# A minibinder meets a serine dehydrogenase proteinase

The target is a serine dehydrogenase proteinase from Enterobacteriaceae, possibly a single domain of the full protein. Its binding site combines a strand near the C-terminus with neighbouring helices and loops. Every structure here is computed, and every outcome comes from a model's assessment of the interface, not from measurement.

Target sequence: MPNWSDVLGEITALAHKSPMDEVRRKYLSQLSNHTGRNVITYYSGWLQHGGAEVRHLTQMTDDDKNGLMTAINGLDVSKGLDLILHTPGGDIAALESIGHYLRSKFGTNIRAIVPMISMSCGTMLACCANEIIMGKQSNIGPIDPQFNGFSTHAIIEEWNRAQTEIFQNPAAVQMWQFILQKLNPTIIGECEKAIKWANEIVKHWLMTGMFDNDPEAESKATHVCSELNNHHTTYTHSRHIHFDKAQKIGLNVTELESDQVLQDLVLTIHHSYMHSFGGAPLAKIIENHNGNAMIWNIQS

Starting binder, 82 residues: GVSVQVEPFDDGSVLVTVTIESNGREKVYVVNLSPDDFEIDDDGDRSKRLDFPSDDGSIRVRVEIYYYANGGFYVDITIYLS

Co-folded model of the target and the binder:
């Protein structure tokens, strides 16, 4: 009796819906056949459809766990997971829930593949994997939490600057009172908690995954978190992190270009998703190599 | 905002939860679909289409659920903005 993964691969059987679905599914199936691993994609169309009214649909949310449950349904989890990520990030609580769910299903037998961009919570999710596969064009990014577009580190630094300036020149109180009135009275505590939360998530995943059984696991994970959390001395909070930097930081990264077949399949898959997002009003797709999918569309 | 949860179960049932927030008003829909609620096409594929309006009608959420005869499970969510 064929099982779900054996029946398909097949584009034609699952794809009487649309040509774009057929193309994506064909190459996902080829990747799975090549590696012997399950393939799940997490793709956001935020670069194509970034209007304010639809932005929340392109971000990582609690709804995404249901998309992953749909994608995992019927898979032989003993084959491990190649998770292909293209996302601006999103909600930290959703990210933590998603990573916990993936670990409950696949253990540490997860590879994160970043064909182009996985930022913020997408970087945190990549750190859930035992290995991160990146090409020369690939970027991950900082994990520092943001409030209203401002870095939590920057908010804390500005607060500390106010204290220093007021101590040195009490007349500065008038300016700082006006500025600080605009802040939520608990904002500094919230910033500190958010930074701690992001660090705790990533540190835990690194120590239990890519640094497992390493006697220096805690110091390595702490260093990675310090570098990714936009350490208090960095001057940009949207910095893209390339393969060389990710490797220097100490992440377990593999160069996509070291395996030409894998590179061709992964980049072809990426282009098939970009074609889908460019040709239709798609916000987000979570999909596996057998055609299980959850797709969010937007119509005006 | 819009939230859509679609939970399939081993017996072929599906729980659909849709939350729509528009203009300060929130509406929550919960629909439990049995296997018999799905329509079967000529290829043996099963499908169900659900539509959920916001309270003020400015948002409509369509959820389309497909079980392919050869075994795929597929959810297509469309959010219509007025």
């Amino acid at each position: 009796m064929p099982n779900w993964s054996d029946v398909l691969g097949e584009i034609t059987a699952l794809a009487h819906k649309s040509p774009m679905d057929e193309v994506r599914r064909k190459y996902l199936s080829q990747l799975s056949n090549h590696t012997g691993r399950n393939v799940i994609t997490y793709y956001s169309g935020w670069l194509q459809h970034g209007g304010a009214e639809v932005r929340h649909l392109t971000q990582m949310t609690d709804d995404d766990k249901n998309g992953l449950m749909t994608a995992i349904n019927g898979l032989d989890v003993s084959k491990g997971l190649d998770l292909i990520l293209h996302t601006p990030g999103g909600d930290i609580a959703a990210l933590e829930s998603i990573g916990h769910y993936l670990r409950s299903k696949f253990g540490t037998n997860i590879r994160a593949i970043v064909p182009m961009i996985s930022m913020s919570c997408g970087t945190m999710l990549a750190c859930c994997a035992n290995e991160i596969i990146m090409g020369k064009q690939s970027n991950i990014g900082p994990i520092d939490p943001q409030f209203n577009g401002f870095s939590t580190h920057a908010i804390i630094e500005e607060w500390n600057r106010a204290q220093t300036e007021i101590f040195q020149n009490p007349a500065a109180v008038q300016m700082w009172q006006f500025i600080l009135q605009k802040l939520n009275p608990t904002i500094i505590g919230e910033c500190e908690k958010a930074i701690k939360w992001a660090n705790e998530i990533v540190k835990h995943w690194l120590m239990t995954g890519m640094f497992d059984n390493d006697p220096e696991a805690e110091s390595k994970a702490t260093h990675v978190c310090s570098e990714l959390n936009n350490h208090h001395t960095t001057y940009t909070h949207s910095r893209h992190i390339h393969f060389d930097k990710a490797q220097k930081i100490g992440l377990n990264v593999t160069e996509l270009e070291s395996d030409q077949v894998l590179q061709d399949l992964v980049l072809t898959i990426h282009h098939s998703y970009m074609h889908s997002f460019g040709g239709a009003p798609l916000a987000k797709i979570i999909e596996n190599h057998n055609g299980n999918a959850m797709i969010w569309n937007i119509q005006s | 905002g819009v939230s859509v949860q679609v939970e399939p179960f081993d017996d072929g049932s599906v729980l659909v939860t849709v939350t729509i927030e528009s203009n300060g008003r929130e509406k929550v829909y919960v629909v439990n679909l049995s296997p018999d609620d799905f329509e079967i096409d000529d290829d043996g594929d099963r499908s169900k289409r659900l539509d959920f309006p916001s309270d003020d009608g400015s948002i409509r959420v369509r959820v389309e659920i497909y079980y392919y005869a050869n075994g795929g499970f597929y959810v297509d969510i469309t959010i219509y903005l007025s």

Each candidate makes one or more swaps in the template, meaning the best design so far.

## The paired strand and its flank

Q: Is a candidate with tyrosine 74 to isoleucine and isoleucine 79 to aspartate worth pursuing? Binder Tyr74 hydrogen-bonds to target Asp21 and rests on Ala293 and Ile295. Binder Ile79 touches target Leu57 and pairs its backbone with Asn297 and Gln299.

A: No, it is predicted to bind worse. The binder docks differently, and neither new residue holds a steady contact. Losing the ring, putting a charge beside a leucine, or both may unsettle the strand pairing.

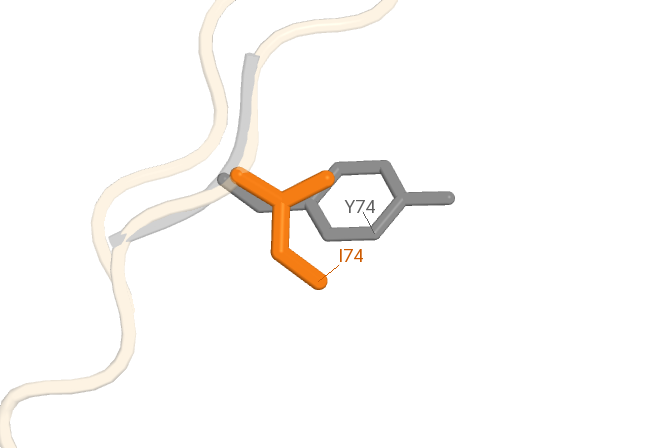
Tyrosine 74 to isoleucine, with the old binder laid onto the new pose, the old side chain gray and the new orange; target residues, otherwise blue, are too distant to draw. The close-ups each come from a single predicted structure, whose polar contacts are dashed; the text follows the consensus of the predictions, so the two can differ.

Q: Should we expect tyrosine 68 to aspartate, with asparagine 70 to tyrosine, to boost binding? Binder Tyr68 leans on target His16, while Asn70, in a binder loop, has no steady partner.

A: No, expect a decline. Asp68 forms a salt bridge with target Arg25, and Tyr70 finds no lasting contact. The bridge may not repay the lost His16 packing, though either swap could be responsible.

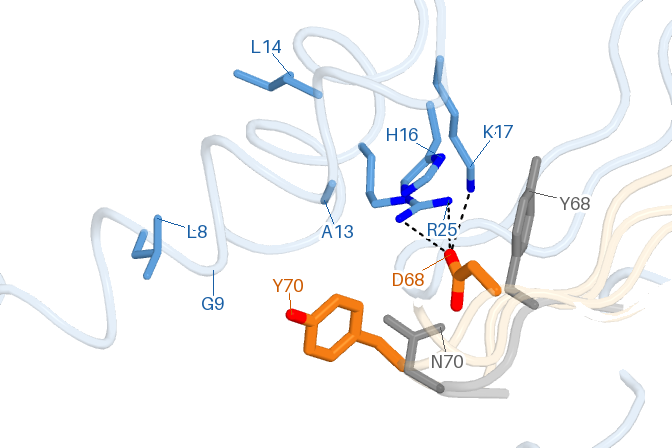
Tyrosine 68 to aspartate and asparagine 70 to tyrosine, near target His16, Lys17 and Arg25.

Q: What is the expected outcome of tyrosine 68 to arginine alone, replacing the same ring against target His16?

A: Binding is likely improved, and this becomes the template. Arg68 lies near target Arg25, another positive charge, so the contacts do not explain the gain.

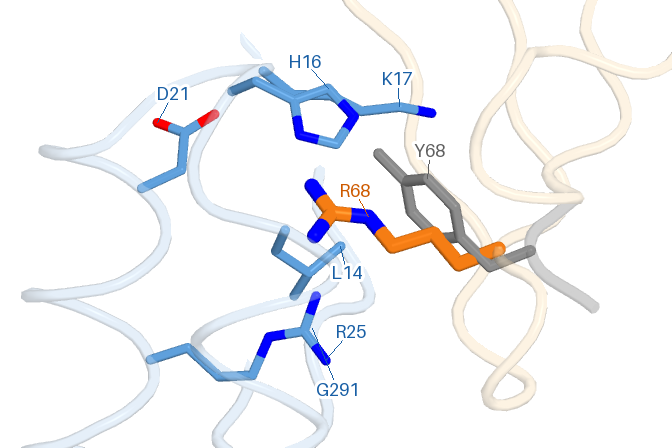
Tyrosine 68 to arginine, among target His16, Asp21, Arg25 and Gly291.

## The binder's N-terminal strand

Q: Does serine 3 to asparagine bring stronger binding? Binder Ser3 hydrogen-bonds to Asp63 on a target helix.

A: No; predicted binding roughly matches the template, which stays. Asn3 bonds to both Asp63 and Asn66 of the target. Nearby, binder Val4 gains a hydrogen bond while Gln5 and Val6 lose theirs, suggesting an even trade.

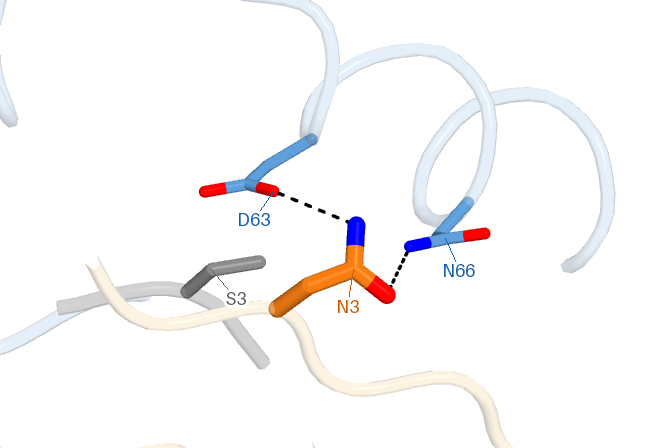
Serine 3 to asparagine, beside target Asp63 and Asn66.

Q: Valine 2 to isoleucine with aspartate 45 to leucine: better, worse or equivalent? Binder Val2 grazes target His56 and Asp63, and Asp45, on the binder's fifth strand, has no steady contact in this template.

A: A worse binder, by prediction. Ile2 grazes the same residues and Leu45 stays unengaged. The cost may be indirect, since binder Gln5 lets go of target Asp63, and binder Tyr74 of target Asp21.

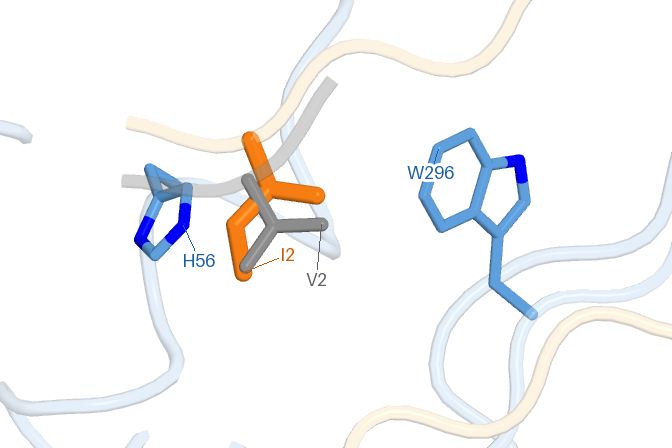
Valine 2 to isoleucine, with target His56 and Trp296.

## The ends of the binder's strands

Q: Does combining arginine 60 to glutamate, glycine 72 to alanine, aspartate 76 to asparagine and tyrosine 80 to arginine reduce binding? Binder Arg60 has no steady partner. Along the binder's pairing strand, Gly72 brushes target Asn290 and Asn292, Asp76 hydrogen-bonds to target Asn297, and Tyr80 lies against target Gln299.

A: No, predicted binding increases, and all four swaps enter the template. Glu60 and Arg80 reach target Trp4, and Ala72 nestles against target Gly291 and Asn292. The Asn297 and Gln299 contacts persist, and target His16 gains partners. Added packing may help, but no single swap can take the credit.

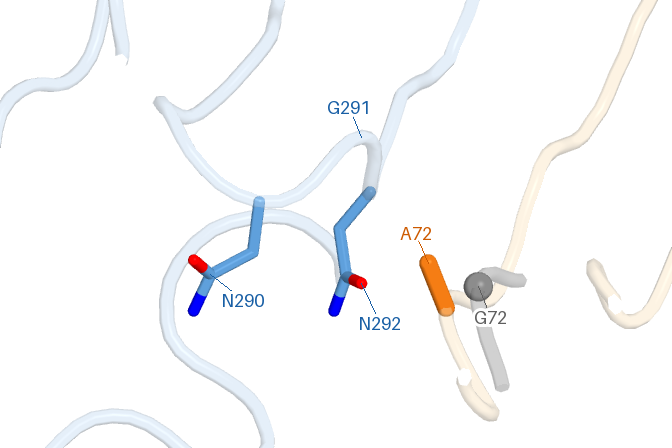
Glycine 72 to alanine, beside target Asn290, Gly291 and Asn292.

Q: Is arginine 80 to phenylalanine worth pursuing? Binder Arg80 rests against target Trp4 and Gln299.

A: Not for binding, which is predicted to be about unchanged. Phe80 keeps only the Gln299 contact, suggesting that neither a positive charge nor the reach to Trp4 is essential here.

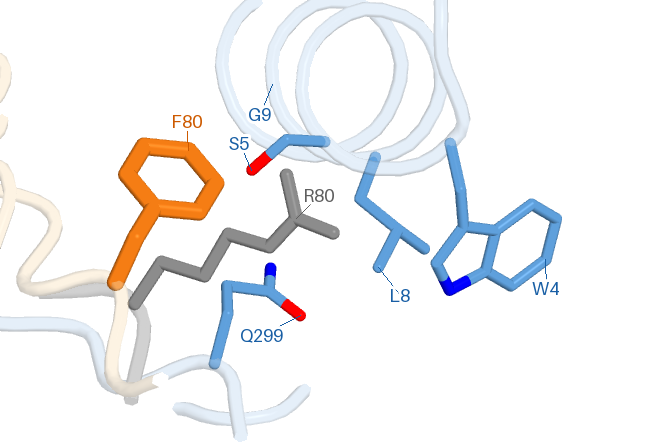
Arginine 80 to phenylalanine, with target Trp4 and Gln299.

Q: Should we expect a boost from glycine 1 to leucine? Binder Gly1 only skims target His56.

A: No, expect no real change. Leu1 settles against His56, and the backbone of binder Val2 hydrogen-bonds to it. Contacts with target Asn292 and Trp4 slip elsewhere, perhaps cancelling the benefit.

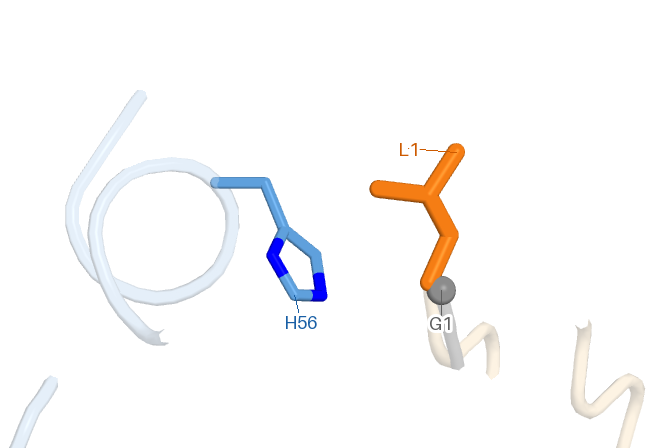
Glycine 1 to leucine, beside target His56.

Q: What is the expected outcome of glycine 1 to alanine with glutamate 64 to aspartate? Binder Gly1 skims target His56, while Glu64, on the binder's sixth strand, touches and hydrogen-bonds to target Thr12.

A: Binding is likely comparable to the template. Ala1 still only skims His56, and the shorter Asp64 hardly reaches Thr12. That hydrogen bond appears dispensable.

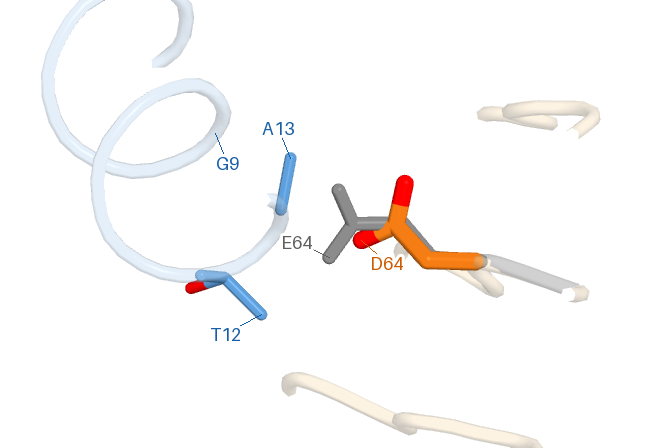
Glutamate 64 to aspartate, near target Gly9, Thr12 and Ala13.

## The middle of the paired strand

Q: Do glutamate 7 to glycine, alanine 72 to glutamate, valine 75 to arginine and isoleucine 77 to alanine together strengthen binding? Binder Glu7 brushes target Asn66, and binder Ala72 sits against target Gly291 and Asn292. Binder Val75 and Ile77 pair with the target strand and cover its Met294, with Ile77 also touching its Trp296.

A: No, predicted binding weakens sharply. The binder shifts to another pose, with Arg75 on target Ala13, Ala77 on target Ile11, and Glu72 unengaged. Valine and isoleucine favor strands and suit nonpolar neighbours, so their loss plausibly undoes the pairing, though the other swaps may contribute.

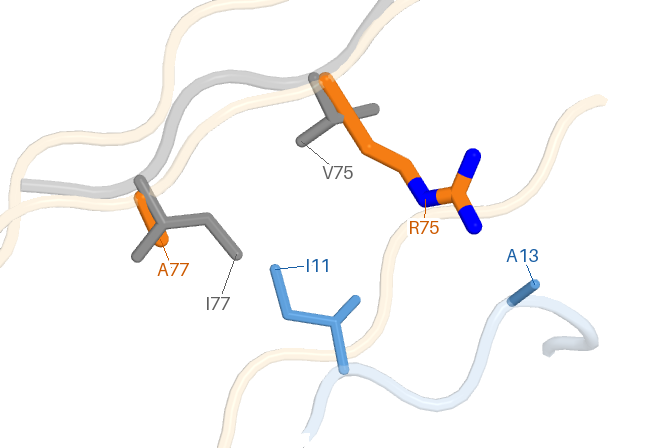
Isoleucine 77 to alanine and valine 75 to arginine, with the old binder laid onto the new pose near target Ile11 and Ala13.

Q: Tyrosine 66 to glutamate, arginine 68 to phenylalanine, valine 75 to alanine and isoleucine 77 to phenylalanine: better, worse or equivalent? Binder Tyr66 lies on target Ala13 and His16. Binder Arg68 now forms a salt bridge with target Asp21 and bonds to the backbones of His16 and Gly291. Binder Val75 and Ile77 cover the target's Met294 and Trp296 patch.

A: A worse binder, as modelled. Backbone pairing survives and Phe77 retains the isoleucine's contacts, but Ala75 no longer reaches Met294. Glu66 has no steady partner, and Phe68 simply leans on target Arg25. Several of these losses may add up.

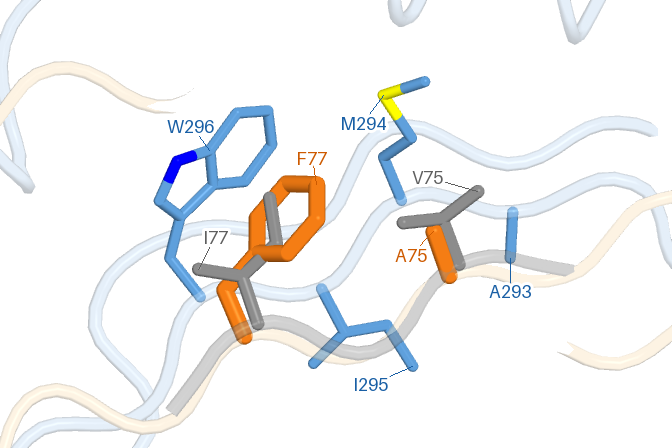
Isoleucine 77 to phenylalanine and valine 75 to alanine, along target Ala293 through Trp296.

## The flanking helices

Q: Does glutamine 5 to phenylalanine, with tyrosine 66 to valine, reduce binding? Binder Gln5 hydrogen-bonds to target Asp63 and touches Asn66. Binder Tyr66 covers target Ala13 and His16.

A: No, it increases computed binding, and both swaps join the template. Phe5 lies against target Asn66 and Met69, while binder Val66 keeps contact with His16. Binder Tyr74 gains a hydrogen bond to that histidine's backbone. An aromatic ring suits methionine, and the smaller valine may make room around His16, but their effects cannot be separated.

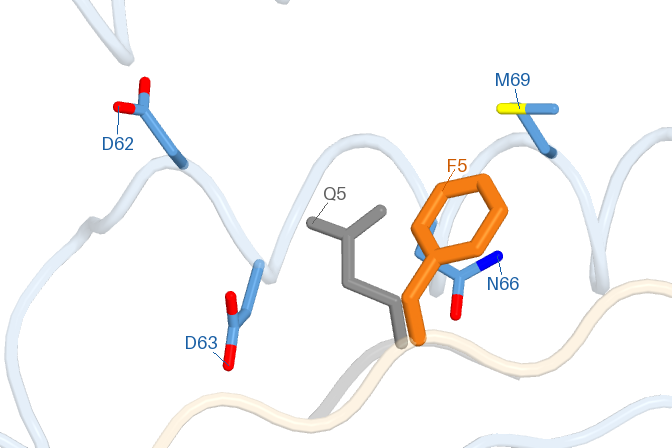
Glutamine 5 to phenylalanine, near target Asp63, Asn66 and Met69.

Q: Is glutamate 64 to aspartate worth pursuing by itself? In this template, binder Glu64 rests on target Ala13.

A: Not for binding; the prediction is about unchanged. Asp64 just grazes target Thr12, again suggesting that little depends on this side chain's reach.

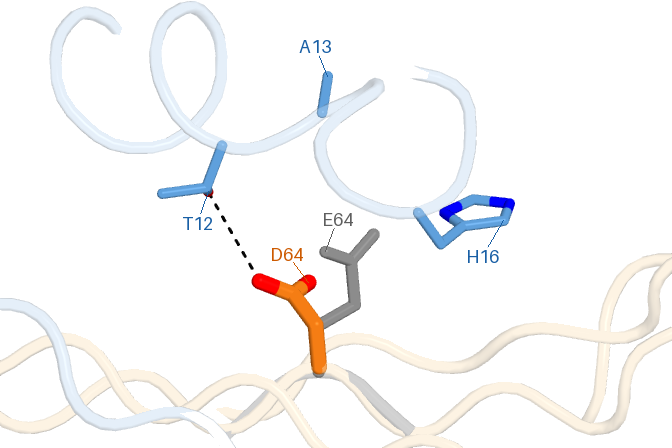
Glutamate 64 to aspartate, with target Thr12, Ala13 and His16.

Q: Should we expect a boost from glutamate 64 to aspartate, arginine 68 to methionine, phenylalanine 73 to leucine and serine 82 to asparagine? Binder Glu64 touches target Ala13, and binder Arg68 bonds to target His16, Asp21 and Gly291. Binder Phe73 holds target Asn292 and Ala293 through its backbone, while the binder's terminal Ser82 has no steady contact.

A: No, expect much the same binding. Met68 lies against target His16 and Arg25, and Leu73 keeps the backbone bonds while touching target Thr70. Asp64 meets target Thr12, and Asn82 stays free. Length and flexibility may matter more than charge at position 68, although new contacts elsewhere could mask a loss.

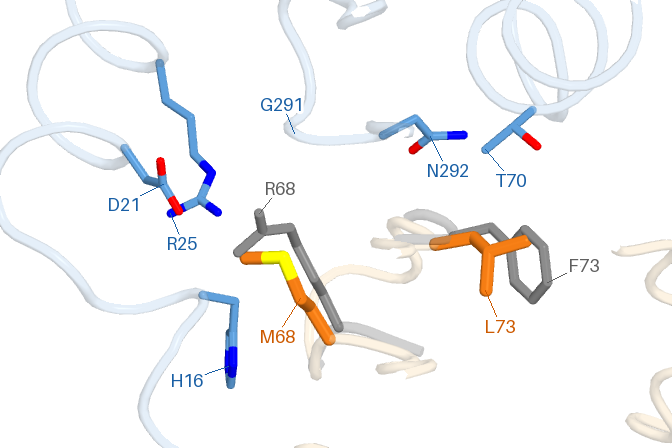
Arginine 68 to methionine and phenylalanine 73 to leucine, with target His16, Asp21, Arg25 and Thr70.

## The methionine and tryptophan patch

Q: What is the expected outcome of isoleucine 77 to glycine? Binder Ile77 covers target Met294 and Trp296, and pairs its backbone with Ile295 and Asn297.

A: Binding is likely impaired. Gly77 keeps the backbone bonds, and binder Val4 and Ile79 pick up contact with Trp296, apparently without compensating. The probable cost is lost nonpolar packing, along with glycine's greater flexibility.

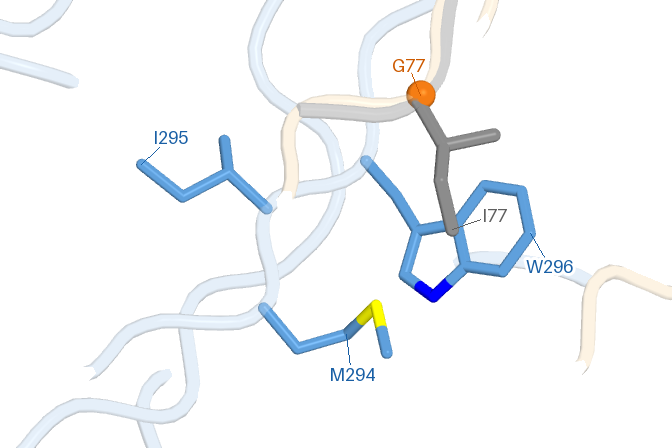
Isoleucine 77 to glycine, beside target Met294, Ile295 and Trp296.

## What this target wants

The best design is the template made by glutamine 5 to phenylalanine and tyrosine 66 to valine. It also inherits Glu60, Arg68, Ala72, Asn76 and Arg80. Its interface is confidently modelled, and it is predicted to bind far better than the start.

Final sequence: GVSVFVEPFDDGSVLVTVTIESNGREKVYVVNLSPDDFEIDDDGDRSKRLDFPSDDGSIEVRVEIVYRANGAFYVNITIRLS

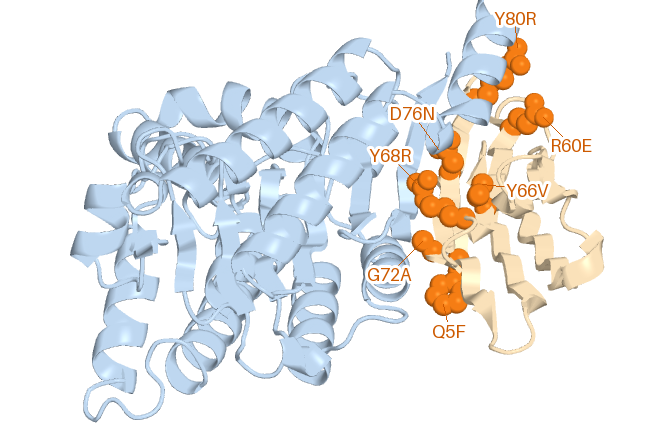
The whole final complex, with the target pale blue, the binder pale orange and side chains that differ from the start as orange spheres.

The predictions favor a binder strand, positions 73 to 81, that pairs with target Ala293 through Gln299. A substantial nonpolar side chain at binder position 77, over target Met294 and Trp296, has direct support. Keeping binder Tyr74, Val75 and Ile79 also looks favorable, though that evidence comes from combined swaps.

On the flanks, they favor arginine over tyrosine at binder position 68, near target Asp21, with methionine tolerated in one combination. They also favor binder Phe5 against target Met69 together with binder Val66 against target His16, and the group of Glu60, Ala72, Asn76 and Arg80. The alternatives tried at binder positions 1, 3 and 64 make little difference.

The predictions argue against stripping the side chain from position 77 and, less certainly, against shrinking position 75, placing charges at 75 or 79, or putting aspartate at 68.